Engineer: The binder covers a mostly helical surface, rich in lysines and dotted with aromatic side chains. It belongs to a Panicum virgatum protein with a bifunctional inhibitor/plant lipid transfer protein/seed storage helical domain.

The target is: MATIKLILQLLVYTSVFTISTVHQVCGDKAKGYVVKRCFNFIKNGGAYRSPDHYCLMACTTSNMISICCGMTAKDQKKISMAKFVCLAQECGQPVPPGTKCASYTVPTPFSCTISITKGAQP

The starting antibody Fv is: VH: EVQLVESGGGLVQPGGSLRLSCAASGFTLTLSFMHWVRQAPGKGLEWVAYIDIRIGYTSYADSVKGRFTISADTSKNTAYLQMNSLRAEDTAVYYCARDAWDDDTDPGMEYWGQGTLVTVSS VL: DIQMTQSPSSLSASVGDRVTITCRASQSIEFYLAWYQQKPGKAPKLLIYSADDLASGVPSRFSGSGSGTDFTLTISSLQPEDFATYYCQQDGYDPYTFGQGTKVEIK

Co-folded model of the target and the binder:
Amino acid sequence: MATIKLILQLLVYTSVFTISTVHQVCGDKAKGYVVKRCFNFIKNGGAYRSPDHYCLMACTTSNMISICCGMTAKDQKKISMAKFVCLAQECGQPVPPGTKCASYTVPTPFSCTISITKGAQP
Amino acid sequence: EVQLVESGGGLVQPGGSLRLSCAASGFTLTLSFMHWVRQAPGKGLEWVAYIDIRIGYTSYADSVKGRFTISADTSKNTAYLQMNSLRAEDTAVYYCARDAWDDDTDPGMEYWGQGTLVTVSS
Amino acid sequence: DIQMTQSPSSLSASVGDRVTITCRASQSIEFYLAWYQQKPGKAPKLLIYSADDLASGVPSRFSGSGSGTDFTLTISSLQPEDFATYYCQQDGYDPYTFGQGTKVEIK
Repeated sequence: MATIKLILQLLVYTSVFTISTVHQVCGDKAKGYVVKRCFNFIKNGGAYRSPDHYCLMACTTSNMISICCGMTAKDQKKISMAKFVCLAQECGQPVPPGTKCASYTVPTPFSCTISITKGAQP
Repeated sequence: EVQLVESGGGLVQPGGSLRLSCAASGFTLTLSFMHWVRQAPGKGLEWVAYIDIRIGYTSYADSVKGRFTISADTSKNTAYLQMNSLRAEDTAVYYCARDAWDDDTDPGMEYWGQGTLVTVSS
Repeated sequence: DIQMTQSPSSLSASVGDRVTITCRASQSIEFYLAWYQQKPGKAPKLLIYSADDLASGVPSRFSGSGSGTDFTLTISSLQPEDFATYYCQQDGYDPYTFGQGTKVEIK
């Protein structure tokens, strides 16, 4: 009896903690800045390529996971979320497969060579 | 309230120098591109320079490259335009403008100073 | 450098008219296009950013459209306070460049 209640309380507690953690991470005022400085490396179309020095300086000093979480549908029309996740990894902030960034979920499996395989996708 | 106040304009002879200041209040310079834009009497707008405050990157119009230097002092919340080797064609009203790329403001030069007149004449 | 060419250089219109100003970039600037309004003796005012996003406090009769090289500013119903010179500006590639301006006069 008491053991089952404790397990249920821990499950609820971990769920509440996880939800609170996601809210604490979402949104960052540097989103527009990082997108501006790094646009040529995260824009839709073409293959992913490693960022230049100025893009790296911008993204390394920014919370890329919070920015990812705060991306809107309008943002996603202009940039590739897959490329953004690759950029985050190169900036020392890898986003694990299965992570939700707003409406985008990092695929499982995920590879920064996604654009190399684009000929096999619609 | 966001405010930008230019100062340092005046009359100078060809070959002379001036330093313009743009004092900012109501925001910190972080995540801002600070611009100088000039307008000769009766003419259109001409972009002069910007500084990306966060990374210290600077960019100049070809017409001023090598003669003008943009800088910022974040402790004084002020941007500067050092103008050397001035020419008659540099005669204009000089505006400073804030181009913020944070999520709290619109991108683009939303905030402008009142302008300061620079006259280059014998 | 990316040249920005506005058309027309000037126009006359009546209050209530639909006004269209075009801006062409010499090479693709994607969506990095802003529109500014300037009245005599005043600093420019941001109207549109990112080609089609309305700046805060700007009346909804202003709209922007286009991408790549061809862009349009539209005033759906011209008002007396819309007498001004309008500038497009690309902010995607260094050096930033303005169009030459379009003067809008009321008949």

Analyst: All structures and binding effects here are computed, not measured, and may be mistaken. H: and L: mark the binder's heavy and light chains, and unprefixed residues are the target's. Numbering runs sequentially along each chain.

Engineer: If the first step were H:L31F + L:Y96F, would binding suffer?

Analyst: Yes, it is predicted to suffer. H:F31 lies against K29, A30 and Y33, as the leucine does. L:F96 lacks the hydroxyl that hydrogen-bonds to K36, and the salt bridge from L:D52 to K74 also goes. Those polar losses may be the cost, though neither swap is isolated.

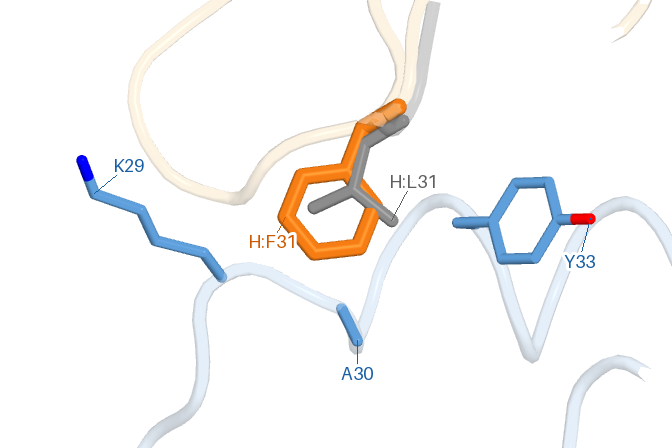
H:L31F beside K29, A30 and Y33, with the old side chain gray, the new one orange and target residues blue. Throughout, dashed lines are the polar contacts of just the one model drawn; the text follows the consensus of the predictions, so the two can differ.

Engineer: Would you expect H:I55P + L:S50P to help the binder engage?

Analyst: No, I expect it to hinder engagement greatly. H:I55 in CDR-H2 touches Y54 and M57, while proline keeps only M57. Either residue at L:50 merely grazes K78. L:D91 gains a salt bridge to K36, but L:D52 loses its bridge and H:W101 its backbone hydrogen bond to Y33. Proline restricts the backbone, so either loop may be strained.

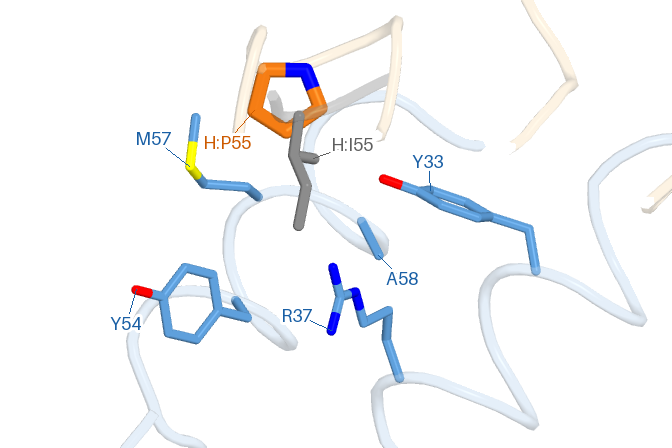
H:I55P with Y33, R37, Y54, M57 and A58.

Engineer: Would H:Y50R + L:D52G disrupt binding?

Analyst: Yes, the predicted disruption is severe. The swaps remove a tyrosine that hydrogen-bonds to R37 and an aspartate paired with K74. The variant cannot be placed reliably, so its contacts are unknown. Adding a positive charge and removing a negative one plausibly suits this basic surface poorly.

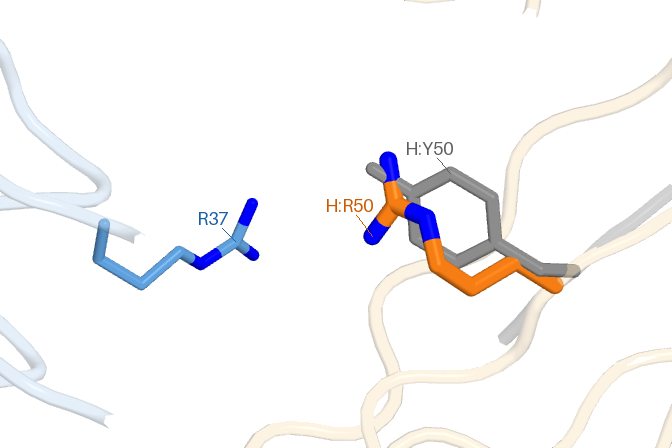
H:Y50R next to R37.

Engineer: Hypothetically, would H:D52S + L:Y32L make binding worse or better?

Analyst: Far worse, by prediction. H:D52 hydrogen-bonds to Y33 and forms a salt bridge with R37, while L:Y32 in CDR-L1 rests on K36 and F39. Serine gives up the charge and leucine the flat ring. No dependable arrangement emerges, and either swap could be responsible.

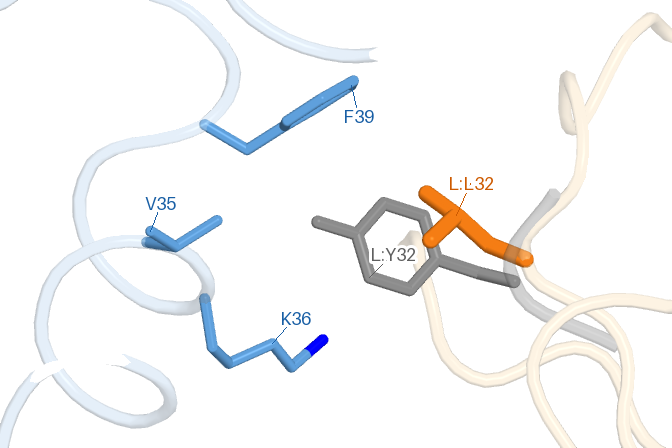
L:Y32L laid onto the earlier design's pose, near V35, K36 and F39.

Engineer: If H:R54I were made, would binding suffer?

Analyst: Yes, modelled binding weakens. This CDR-H2 arginine lies along Y33 and reaches out to hydrogen-bond with T61 and S62. Isoleucine, short and nonpolar, keeps only Y33. Elsewhere H:W101 loses its backbone bond, H:D102 leaves K29 and L:Y32 leaves K36, so the cost may not be purely local.

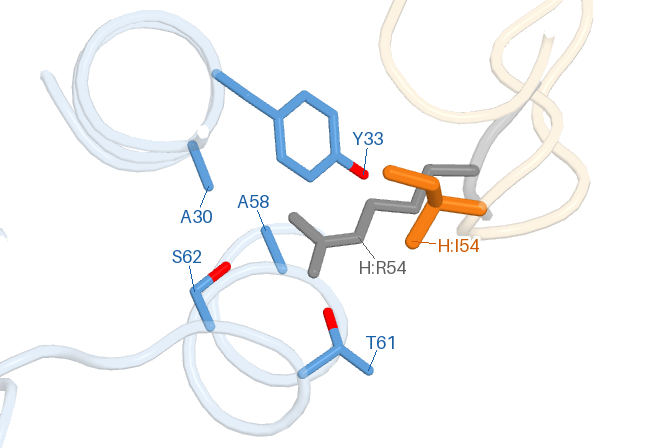
H:R54I among A30, Y33, A58, T61 and S62.

Engineer: Would you expect H:D52T to help?

Analyst: No, it is expected to hinder binding badly, and no trustworthy pose is found. Threonine offers a hydroxyl but cannot replace the salt bridge to R37. Both variants with a neutral residue here fare very poorly, which suggests that the carboxylate beside Y33 and R37 is an anchor.

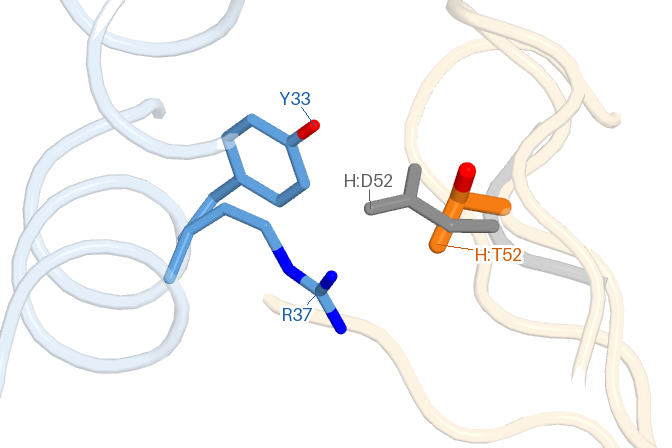
H:D52T laid onto the earlier design's pose, beside Y33 and R37.

Engineer: Would H:Y57E disrupt binding?

Analyst: Yes, predicted binding declines. The tyrosine leans on Y54. Glutamate keeps that contact and adds a salt bridge to R37, but H:Y50 loses its hydrogen bond to that arginine. A second acid may simply compete with the partners R37 already has.

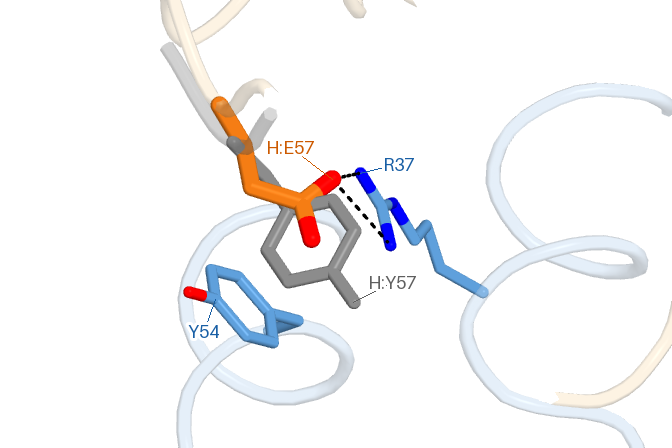
H:Y57E with R37 and Y54.

Engineer: Would L:D53Y make the binder worse or better?

Analyst: Worse, as modelled. This CDR-L2 aspartate forms a salt bridge with K74. Tyrosine instead bonds to the K74 backbone and lies against K74 and K78. L:D52 gains a bridge to K78, while H:W101 loses its packing against Y33. The new contacts apparently fail to repay those lost.

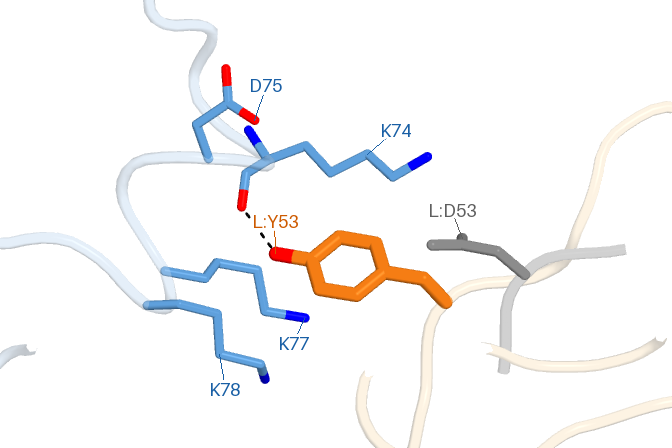
L:D53Y near K74, D75, K77 and K78.

Engineer: If the next step were H:Y57E + L:D53W, would binding suffer?

Analyst: Yes, it is computed to suffer. H:E57 trades Y54 for a bridge to R37, and L:W53 trades the K74 bridge for packing on F39, K43, N44 and K78. The binder shifts, pairing H:D99 with K36 and H:D106 with K78, but separating H:Y50 from R37, H:I55 from Y54 and H:D102 from K29. Extra salt bridges need not mean a better fit. The starting design remains the running best.

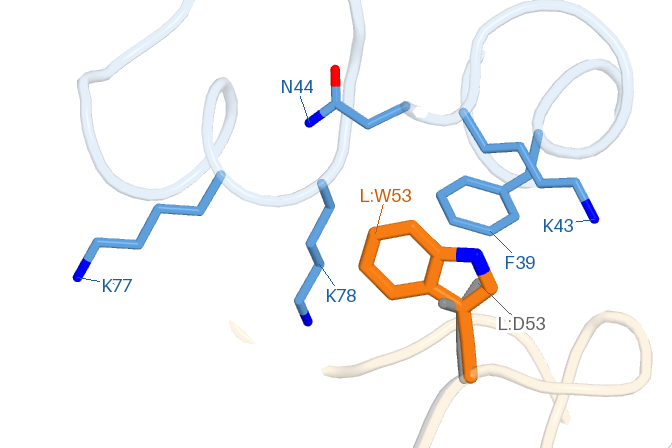
L:D53W with F39, K43, N44, K77 and K78, the old binder laid onto the new pose.

Engineer: Would you expect H:W101F to help the binder engage?

Analyst: Yes, it is predicted to help, and it becomes the running best. In CDR-H3, phenylalanine covers G32, Y33 and K36 as tryptophan does, though the backbone bond to Y33 goes and H:D102 eases off K29. Meanwhile H:D106 gains a salt bridge to K36, H:Y57 meets R37 and H:D104 meets K31. The smaller ring may let its neighbours settle closer.

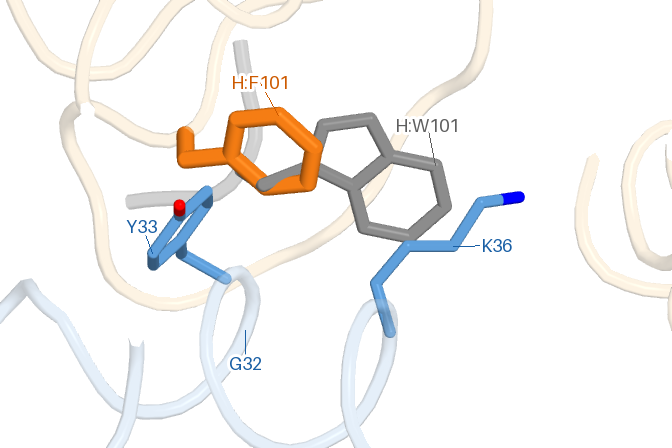
H:W101F against G32, Y33 and K36.

Engineer: On that background, would H:D102T + L:Y32W disrupt binding?

Analyst: No, it enhances predicted binding, and both swaps join the running best. L:W32 retains K36 and F39, and its broader ring also reaches V35. H:T102 only brushes the stretch around K29, much like the aspartate, and H:D104 lets go of K31. Added hydrophobic packing is a plausible reason, but the pair shares the credit.

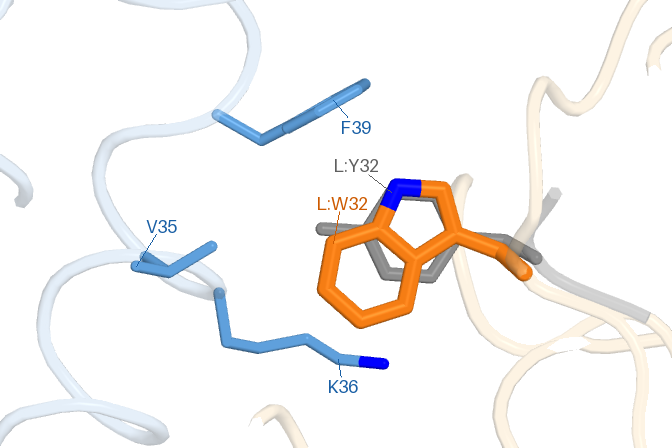
L:Y32W against V35, K36 and F39.

Engineer: Hypothetically, would L:F31L make binding worse or better?

Analyst: Worse, the prediction says. The CDR-L1 phenylalanine spans F39 and K78, whereas leucine leaves both for K74. L:S50 gains a backbone hydrogen bond to K74, but L:E30 loses its salt bridge to K43. The ring may help seat this loop.

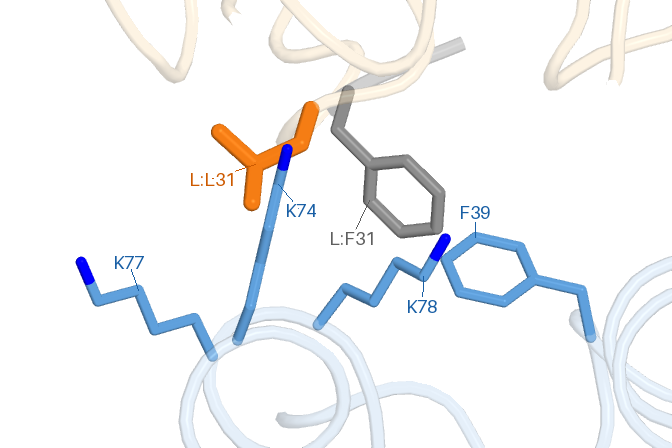
L:F31L among F39, K74, K77 and K78.

Engineer: If H:R54I + L:E30D were made, would binding suffer?

Analyst: No, it is predicted to hold about steady, and the running best stays. Isoleucine again gives up T61 and S62, while L:D30 preserves the glutamate's F39 contact and K43 bridge. The contacts don't settle why H:R54I is tolerated now. The changed background or the partner swap could matter.

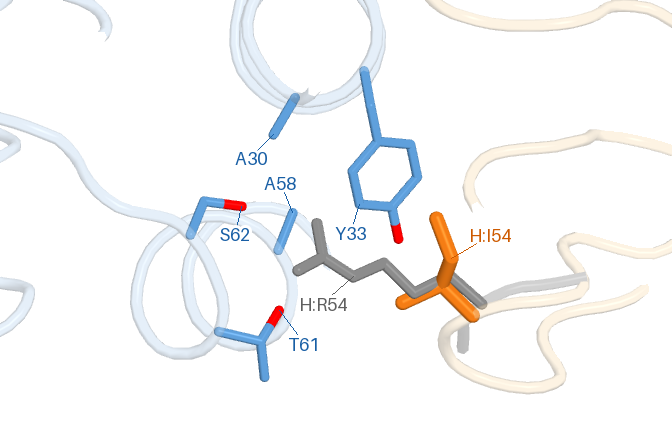
H:R54I with A30, Y33, A58, T61 and S62.

Engineer: Would you expect H:Y57I + L:E30D to help?

Analyst: No, modelled engagement seems unaffected, so neither swap is kept. H:I57 retains Y54 but not R37, and L:D30 again holds F39 and K43. L:Y93 gains a hydrogen bond to N40, while H:I55 loses Y54 and L:D52 its bridge to K74. These changes may roughly cancel.

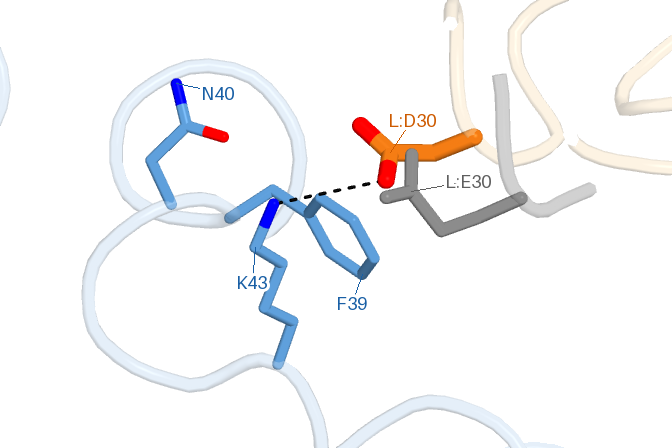
L:E30D beside F39, N40 and K43.

Engineer: Which design is best overall?

Analyst: The one carrying H:W101F + H:D102T + L:Y32W. It is predicted to bind far better than the start, with a confidently modelled interface.

Its sequence is: VH: EVQLVESGGGLVQPGGSLRLSCAASGFTLTLSFMHWVRQAPGKGLEWVAYIDIRIGYTSYADSVKGRFTISADTSKNTAYLQMNSLRAEDTAVYYCARDAFTDDTDPGMEYWGQGTLVTVSS VL: DIQMTQSPSSLSASVGDRVTITCRASQSIEFWLAWYQQKPGKAPKLLIYSADDLASGVPSRFSGSGSGTDFTLTISSLQPEDFATYYCQQDGYDPYTFGQGTKVEIK

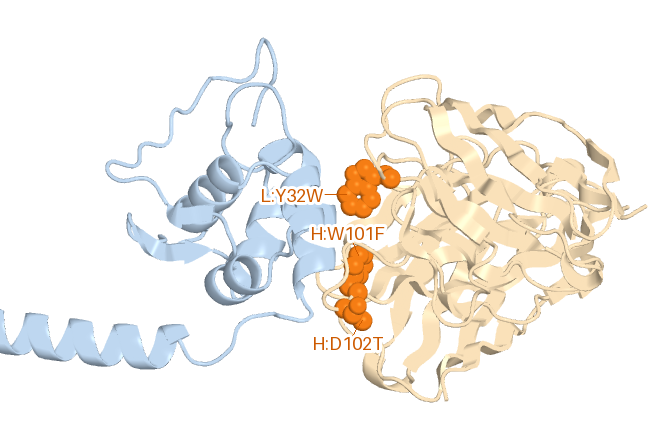
The whole final complex, with the target pale blue, the binder pale orange and side chains that differ from the start as orange spheres.

Engineer: So what does this target want from a binder?

Analyst: The predictions favor aromatic rings along the helix from G32 to F39, with acids meeting the surrounding positive charges. H:F33 and H:F101 cover Y33 and K36, while L:F31 and L:W32 cover F39. Ring size depends on the site: phenylalanine is preferred at H:101, and tryptophan, alongside H:T102, at L:32.

They also favor keeping H:D52 and H:Y50 on R37, H:D106 and L:Y96 on K36, the aspartates at L:52 and L:53 on K74, and hydrophobic H:I55 on Y54 and M57. In the pairs tried, L:30 accepts either acid and H:57 accepts isoleucine, while arginine is the safer choice at H:54.

They argue against neutralizing H:D52, putting glutamate at H:57, removing the ring at L:31 or placing bulky aromatics at L:53. On paired evidence only, they also discourage prolines at H:55 and L:50 and a positive charge facing R37.